A nanobody against an ATP-binding cassette domain-containing protein

The starting design was a nanobody of 126 residues, modelled against a largely helical patch near the C-terminus of an ATP-binding cassette domain-containing protein. Every structure and binding outcome here came from computation, with nothing measured. Residues are numbered sequentially along each chain, not by an antibody scheme.

Target: MTKTLAVSGITRSFRGVKALVGVDLTVTSGAVLGLIGPNGAGKSTLVNIISGYDRPDTGTVTMDGVDVTRTDARTKARNGLARTFQHGHTYHGLSVRENIEVAALGTGRRRAEARRRATELMERLGIADRANQLAAALPHGTERRLGVARALAIEPRYLLLDEPAAGLNEGEIGEFGDVVRSIAAEGTGVLLIDHNIRLIMAVCDTIHVVVQGKSFLEGTPETVQRSEALAEAYLGRSGRAHDAA

Starting nanobody: QVQLQESGGGLVAAGGSLRLSCAASGNISSIGRMGWYRQAPGKERELVASISRDGKTLYADSVKGRFTISRDNAKNTVYLAMASLKPEDTAVYYCAASRRDGYPLLFVYGLSVAYWGQGTQVTVSS

Folding the sequences together gives this model.
Amino acid sequence: MTKTLAVSGITRSFRGVKALVGVDLTVTSGAVLGLIGPNGAGKSTLVNIISGYDRPDTGTVTMDGVDVTRTDARTKARNGLARTFQHGHTYHGLSVRENIEVAALGTGRRRAEARRRATELMERLGIADRANQLAAALPHGTERRLGVARALAIEPRYLLLDEPAAGLNEGEIGEFGDVVRSIAAEGTGVLLIDHNIRLIMAVCDTIHVVVQGKSFLEGTPETVQRSEALAEAYLGRSGRAHDAA
Amino acid sequence: QVQLQESGGGLVAAGGSLRLSCAASGNISSIGRMGWYRQAPGKERELVASISRDGKTLYADSVKGRFTISRDNAKNTVYLAMASLKPEDTAVYYCAASRRDGYPLLFVYGLSVAYWGQGTQVTVSS
């Protein structure tokens, strides 16, 4: 009944270095799941695997009951999994409006529908005043909002937001948090990865914590903020296999 | 307002010991976690140890087994006993405290530190 994007038992090694050693998480339709962890915990590798830019060594990725573990990123996007990127992936020679319209047209919309969608999304993300500017000329914070608008243009069932608040001031972060909550309220399952711990704690329904490539803790923002074990893990730098506990 | 006053810093030979003290005054009923940060030249300030009102301690890996944090709630004072000191421990040490509702994770990030001391220099010679 409830629609989910889930990973189970995900592992991944690179030349003997174990980046992921067992991750289980579930993004539920209509909810915001935060993904946090110390630097080097495996968050980027996990997002690449979920989105189809990398394959796991073992484990599965399931989208609404369908095994999509080996499905590439393009096919996942057509099937409703959209992702933003920390850098790039906008058409620099196109305007803000044109970037969003192209994404909307890619879903099979007619030109008039794509234009209306682009207008709606530019207003929603607070970038309408820059509609005719080239993407190449945008400040980094505005370029990130354009990336979110492009991802939303395909009307995704699941949205992966990879550090979307980087470069935003406190007021902009608050406004962006409201946008994220509104996206989830419309039924989209959201995975939010960001270094801004206050944004994570304010916006997410549930937070999943990865430490040293492994699922460490999952809970509400209150539970996570109270965890002495997690606070200690952020202070510690144990890379040895026998330092668990 | 709360004020934090550190004492006990100084110069010590490698392998030696020091004990830092931090006394809190003012609106002390508002204080939650207390702890010690340090900042070495050219480095960012980092949490060394913290202690909750009920005595739960956290230590950075670099000091585990060598440093002990303790707290005397009657005197509103936190202590850092430092043993087996290394030249790498050379830094300005800052007392820090959160409000009562401060969270351990946010304290590690420095986000729930409401009060800072002025700092005390610890220098460990080779």

CDR3 supplied much of the interface. Its Y103 and P104 lay against the target's R226, L105 formed a backbone hydrogen bond with Q225, and V108 and Y109 covered hydrophobic target residues, including I197, Y234 and L235. The binder's R33 and K64 made salt bridges to the target's E228 and E232. Each step was built on, and compared with, the best design so far, called the baseline.

Step 1. L58W enlarged a CDR2 leucine that rested against the target's E228 and E232. The variant ranked worse and could not be placed with confidence. The indole ring may have been too bulky to lie along this helix.

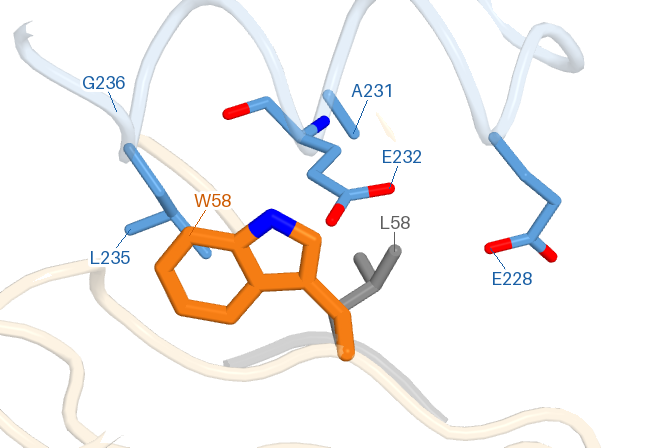
L58W overlaid on the baseline pose near target E228, E232 and L235, with the old side chain gray, the new one orange and target residues blue. The close-ups each come from a single predicted structure, whose polar contacts are dashed; the text counts only contacts that most of the models share.

Step 2. Y103G+L106G+L111E changed CDR3 in three places. Y103 had hydrogen-bonded to the target's E222 and touched Q225 and R226, L106 had grazed I197 and Q225, and L111 had leaned on R198. Predicted binding was weaker, with no reliable pose. Two glycines may have removed packing and loosened the loop, but no single swap could be blamed.

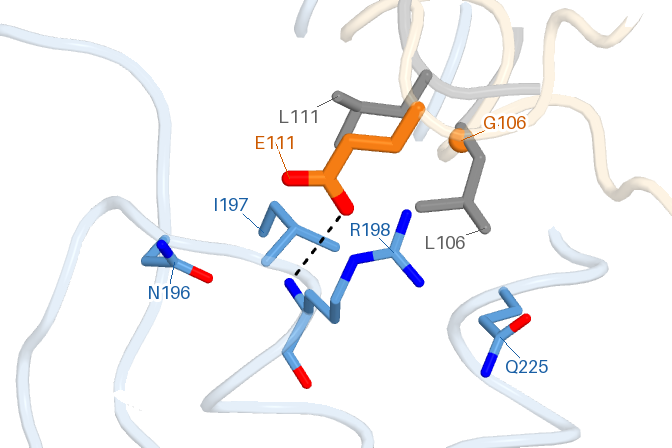
L111E and L106G beside target I197, R198 and Q225.

Step 3. P104E replaced the CDR3 proline that sat against the target's R226 and E228. The design ranked far worse, and its placement was uncertain. Proline restricts the backbone, so its loss may have let the loop slip out of shape.

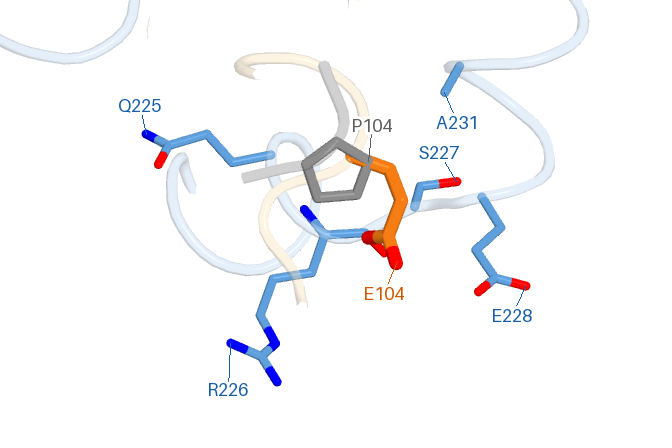
P104E with target R226, S227 and E228.

Step 4. K56S+G102E+L105F combined a swap in CDR2 with two in CDR3. K56 had contacted the target's E228, G102 had no stable partner, and L105 had touched Q225 and Y234. The combination was predicted to bind better and became the baseline. F105 kept the backbone bond to Q225 and reached into a hydrophobic pocket lined by I36, I197, M201, V224, L230, A231 and Y234. S56 only brushed E228, as E102 did R226. Elsewhere, the binder's L111 gained contact with I197, while K64 lost its salt bridge. Filling the pocket was the likeliest benefit, although this step did not separate the swaps.

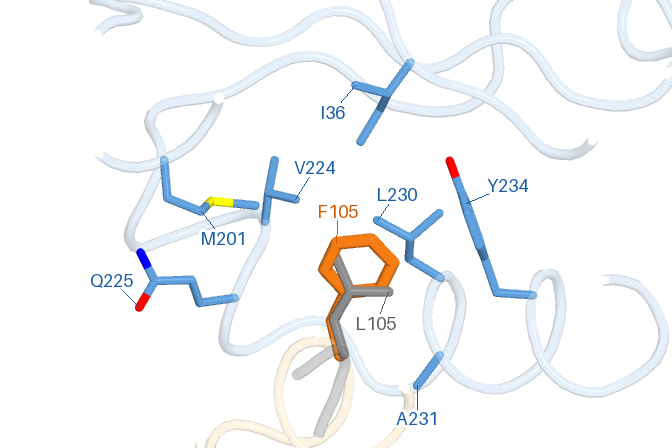
L105F among target I36, M201, V224, L230 and Y234.

Step 5. Y109W enlarged the CDR3 aromatic that lay against the target's I197 and Y234. This was predicted to destabilize the complex greatly, and no dependable pose emerged. Tryptophan may not have fitted the space that tyrosine occupied.

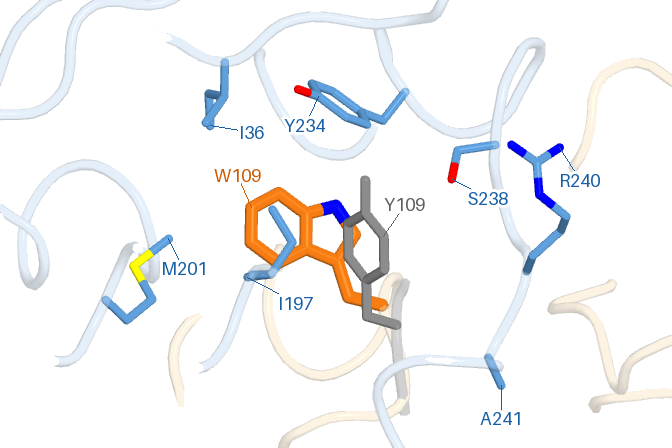
Y109W overlaid on the baseline pose near target I197, M201 and Y234.

Step 6. D101E lengthened a CDR3 acid that had only just reached the target's R226. Predicted binding was stronger, and the swap joined the baseline. E101 now lay against R226 and formed a salt bridge with it, probably thanks to the extra methylene. That apparently outweighed two costs: E101 came close to the like-charged E222, and the binder's Y103 lost its hydrogen bond to that residue.

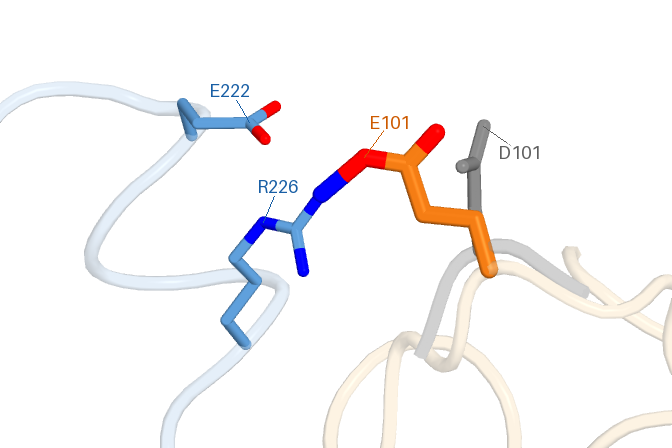
D101E with target E222 and R226.

Step 7. T57N altered a CDR2 residue with no lasting target contact. The ranking was about the same, so the baseline stood. N57 found no partner either, and a new contact between the binder's L58 and the target's L235 brought no clear benefit.

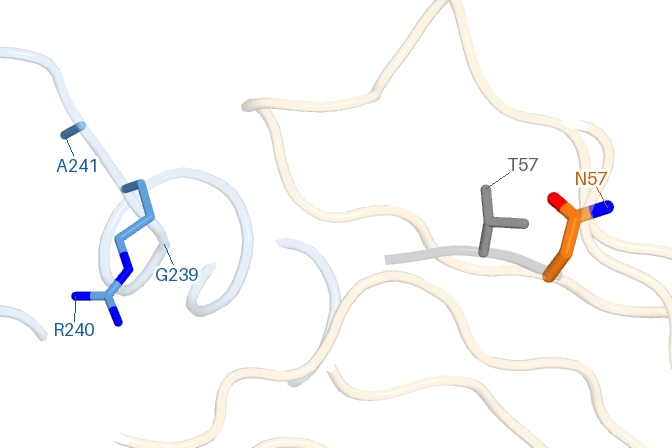
T57N with target G239, R240 and A241.

Step 8. G55W put a large ring in place of a CDR2 glycine that also lay clear of the target. Predicted binding was essentially unchanged, and the swap was not kept. W55 made no consistent contact, suggesting that there was room here but nothing to grip.

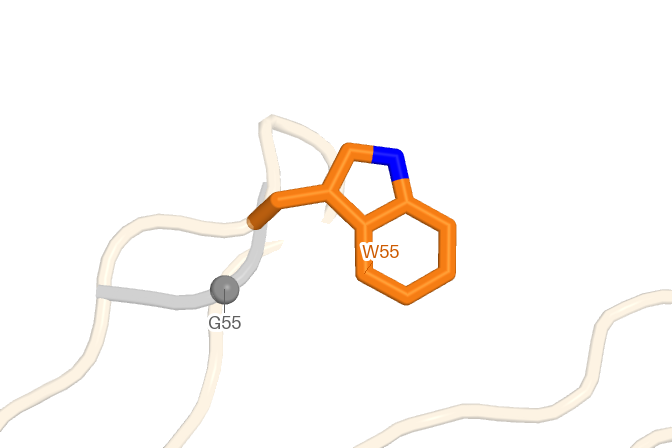
G55W, with no target residue near enough to be drawn.

Step 9. P104K returned to the proline beside the target's R226 and E228, this time with a positive charge. The swap was expected to hurt badly and left the pose unresolved. Since opposite charges had both fared so poorly, the likelier cause was the loss of proline's compact, rigid ring.

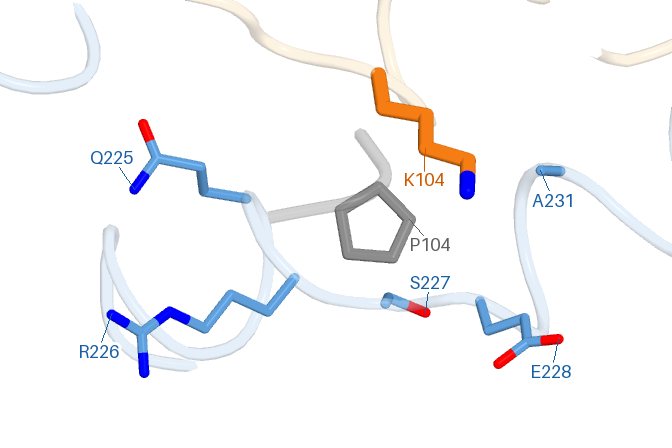
P104K with target R226, S227 and E228.

Step 10. S52N enlarged a CDR2 serine in light contact with the target's E228. The variant was predicted to bind worse. N52 had no stable contact, and the nanobody shifted on the target. Perhaps only a small residue fitted here, though so faint a contact explained little.

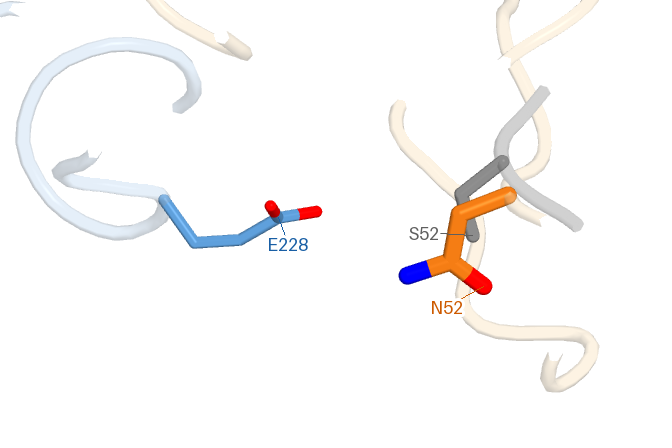
S52N beside target E228.

Step 11. F105V shrank the CDR3 residue that filled the target's hydrophobic pocket. Predicted binding was far weaker. V105 retained the backbone bond to Q225 and touched L230 and A231, but no longer reached I36, I197, M201, V224 or Y234. The pose moved, bringing the binder's L58 against A231. With leucine also making fewer contacts, this lone swap suggested that the pocket needed phenylalanine's size and reach.

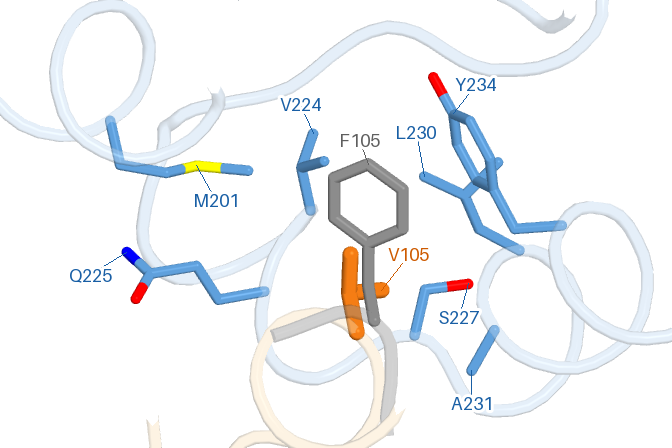
F105V among target M201, V224, L230 and Y234.

Step 12. G55S+L58H+L106H introduced three polar side chains. G55 had been free of the target, L58 had rested on its E232, and L106 on Q225. The design ranked far worse, with no trustworthy placement. Because position 55 had tolerated tryptophan, the lost leucines were the likelier cause, but their shares were unknown.

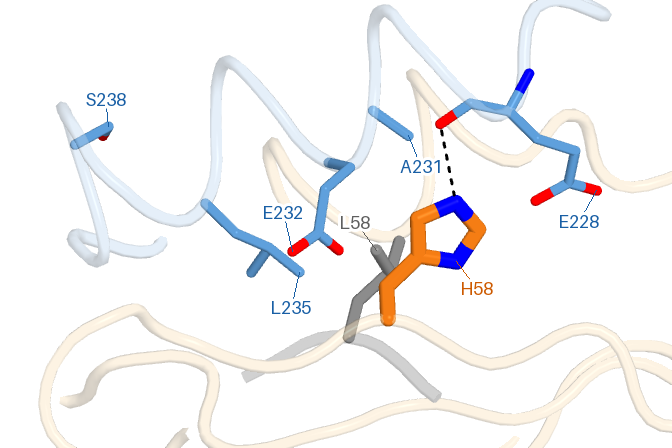
L58H near target E228, E232 and L235.

Step 13. Y103D+P104H+F105V rewrote the middle of CDR3. Y103 had lain along the target's Q225 and R226, P104 against R226 and E228, and F105 in the pocket. The set was predicted to destabilize the complex severely, and the model settled on no clear arrangement. F105V and other replacements of P104 had each been costly alone, so little could be inferred about Y103D.

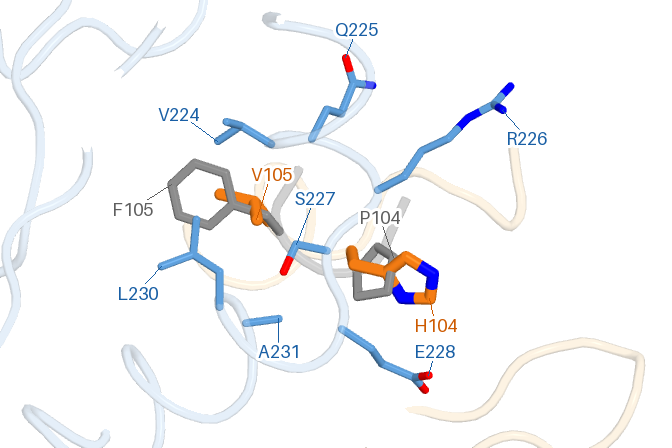
F105V and P104H near target V224, Q225, R226 and E228.

Step 14. R33L+E101D+Y103G changed the CDR1 arginine paired with the target's E228, the glutamate paired with R226, and the tyrosine touching Q225 and R226. The variant was predicted to bind far worse. L33 lost steady contact, D101 made a backbone hydrogen bond to R226 but no salt bridge, and G103 scarcely met the target. As the pose shifted, the binder's L106 gained M201 and F105 lost I197. Losing both salt bridges and the tyrosine's packing plausibly added up, though only position 101 had been tested alone.

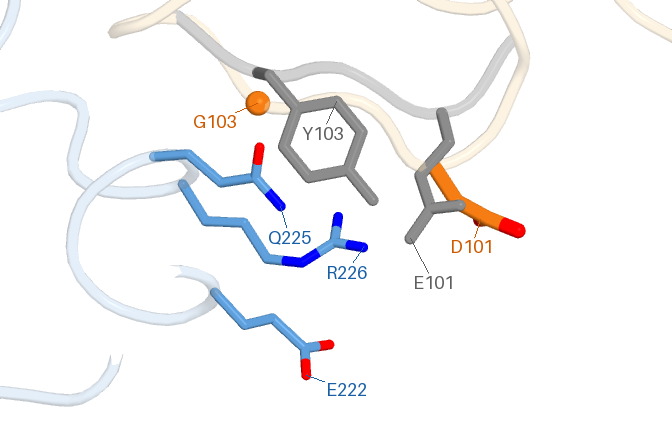
Y103G and E101D with target E222, Q225 and R226.

Step 15. E102D shortened a CDR3 acid that only skimmed the target's R226. It ranked better and became the baseline. D102 touched R226 just as lightly, so its contacts did not explain the gain.

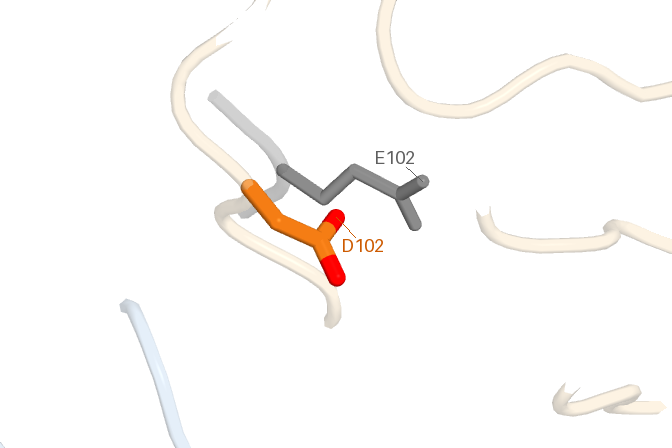
E102D, with no target residue near enough to be drawn.

That design was the best overall and ranked far better than the start, differing from it by K56S+D101E+G102D+L105F. In its confidently predicted interface, S56 hydrogen-bonded to the target's E228, and K64 was again paired with E232.

Final nanobody: QVQLQESGGGLVAAGGSLRLSCAASGNISSIGRMGWYRQAPGKERELVASISRDGSTLYADSVKGRFTISRDNAKNTVYLAMASLKPEDTAVYYCAASRREDYPFLFVYGLSVAYWGQGTQVTVSS

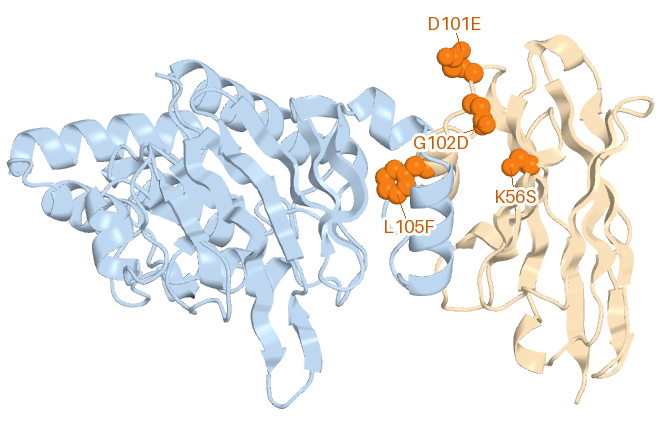
The final complex, with the target pale blue, the binder pale orange and side chains that differ from the start as orange spheres.

The predictions favored a binder anchored by CDR3. Position 105 called for a large hydrophobic ring, phenylalanine, in the pocket formed by the target's I36, I197, M201, V224, L230 and Y234, with its backbone bonded to Q225. Around it, they favored proline at 104, tyrosine at 109, a glutamate at 101 long enough to pair with the target's R226, and aspartate over glutamate at 102. In CDR2 they preferred serine at 52 and leucine at 58, while the swaps tried alone at 55 and 57 made little difference. The binder's R33, Y103, L106 and L111 also seemed worth keeping, although they were only changed in combinations. The changes to avoid were shrinking the anchor, replacing the proline, enlarging position 52, and putting tryptophan at 58 or 109.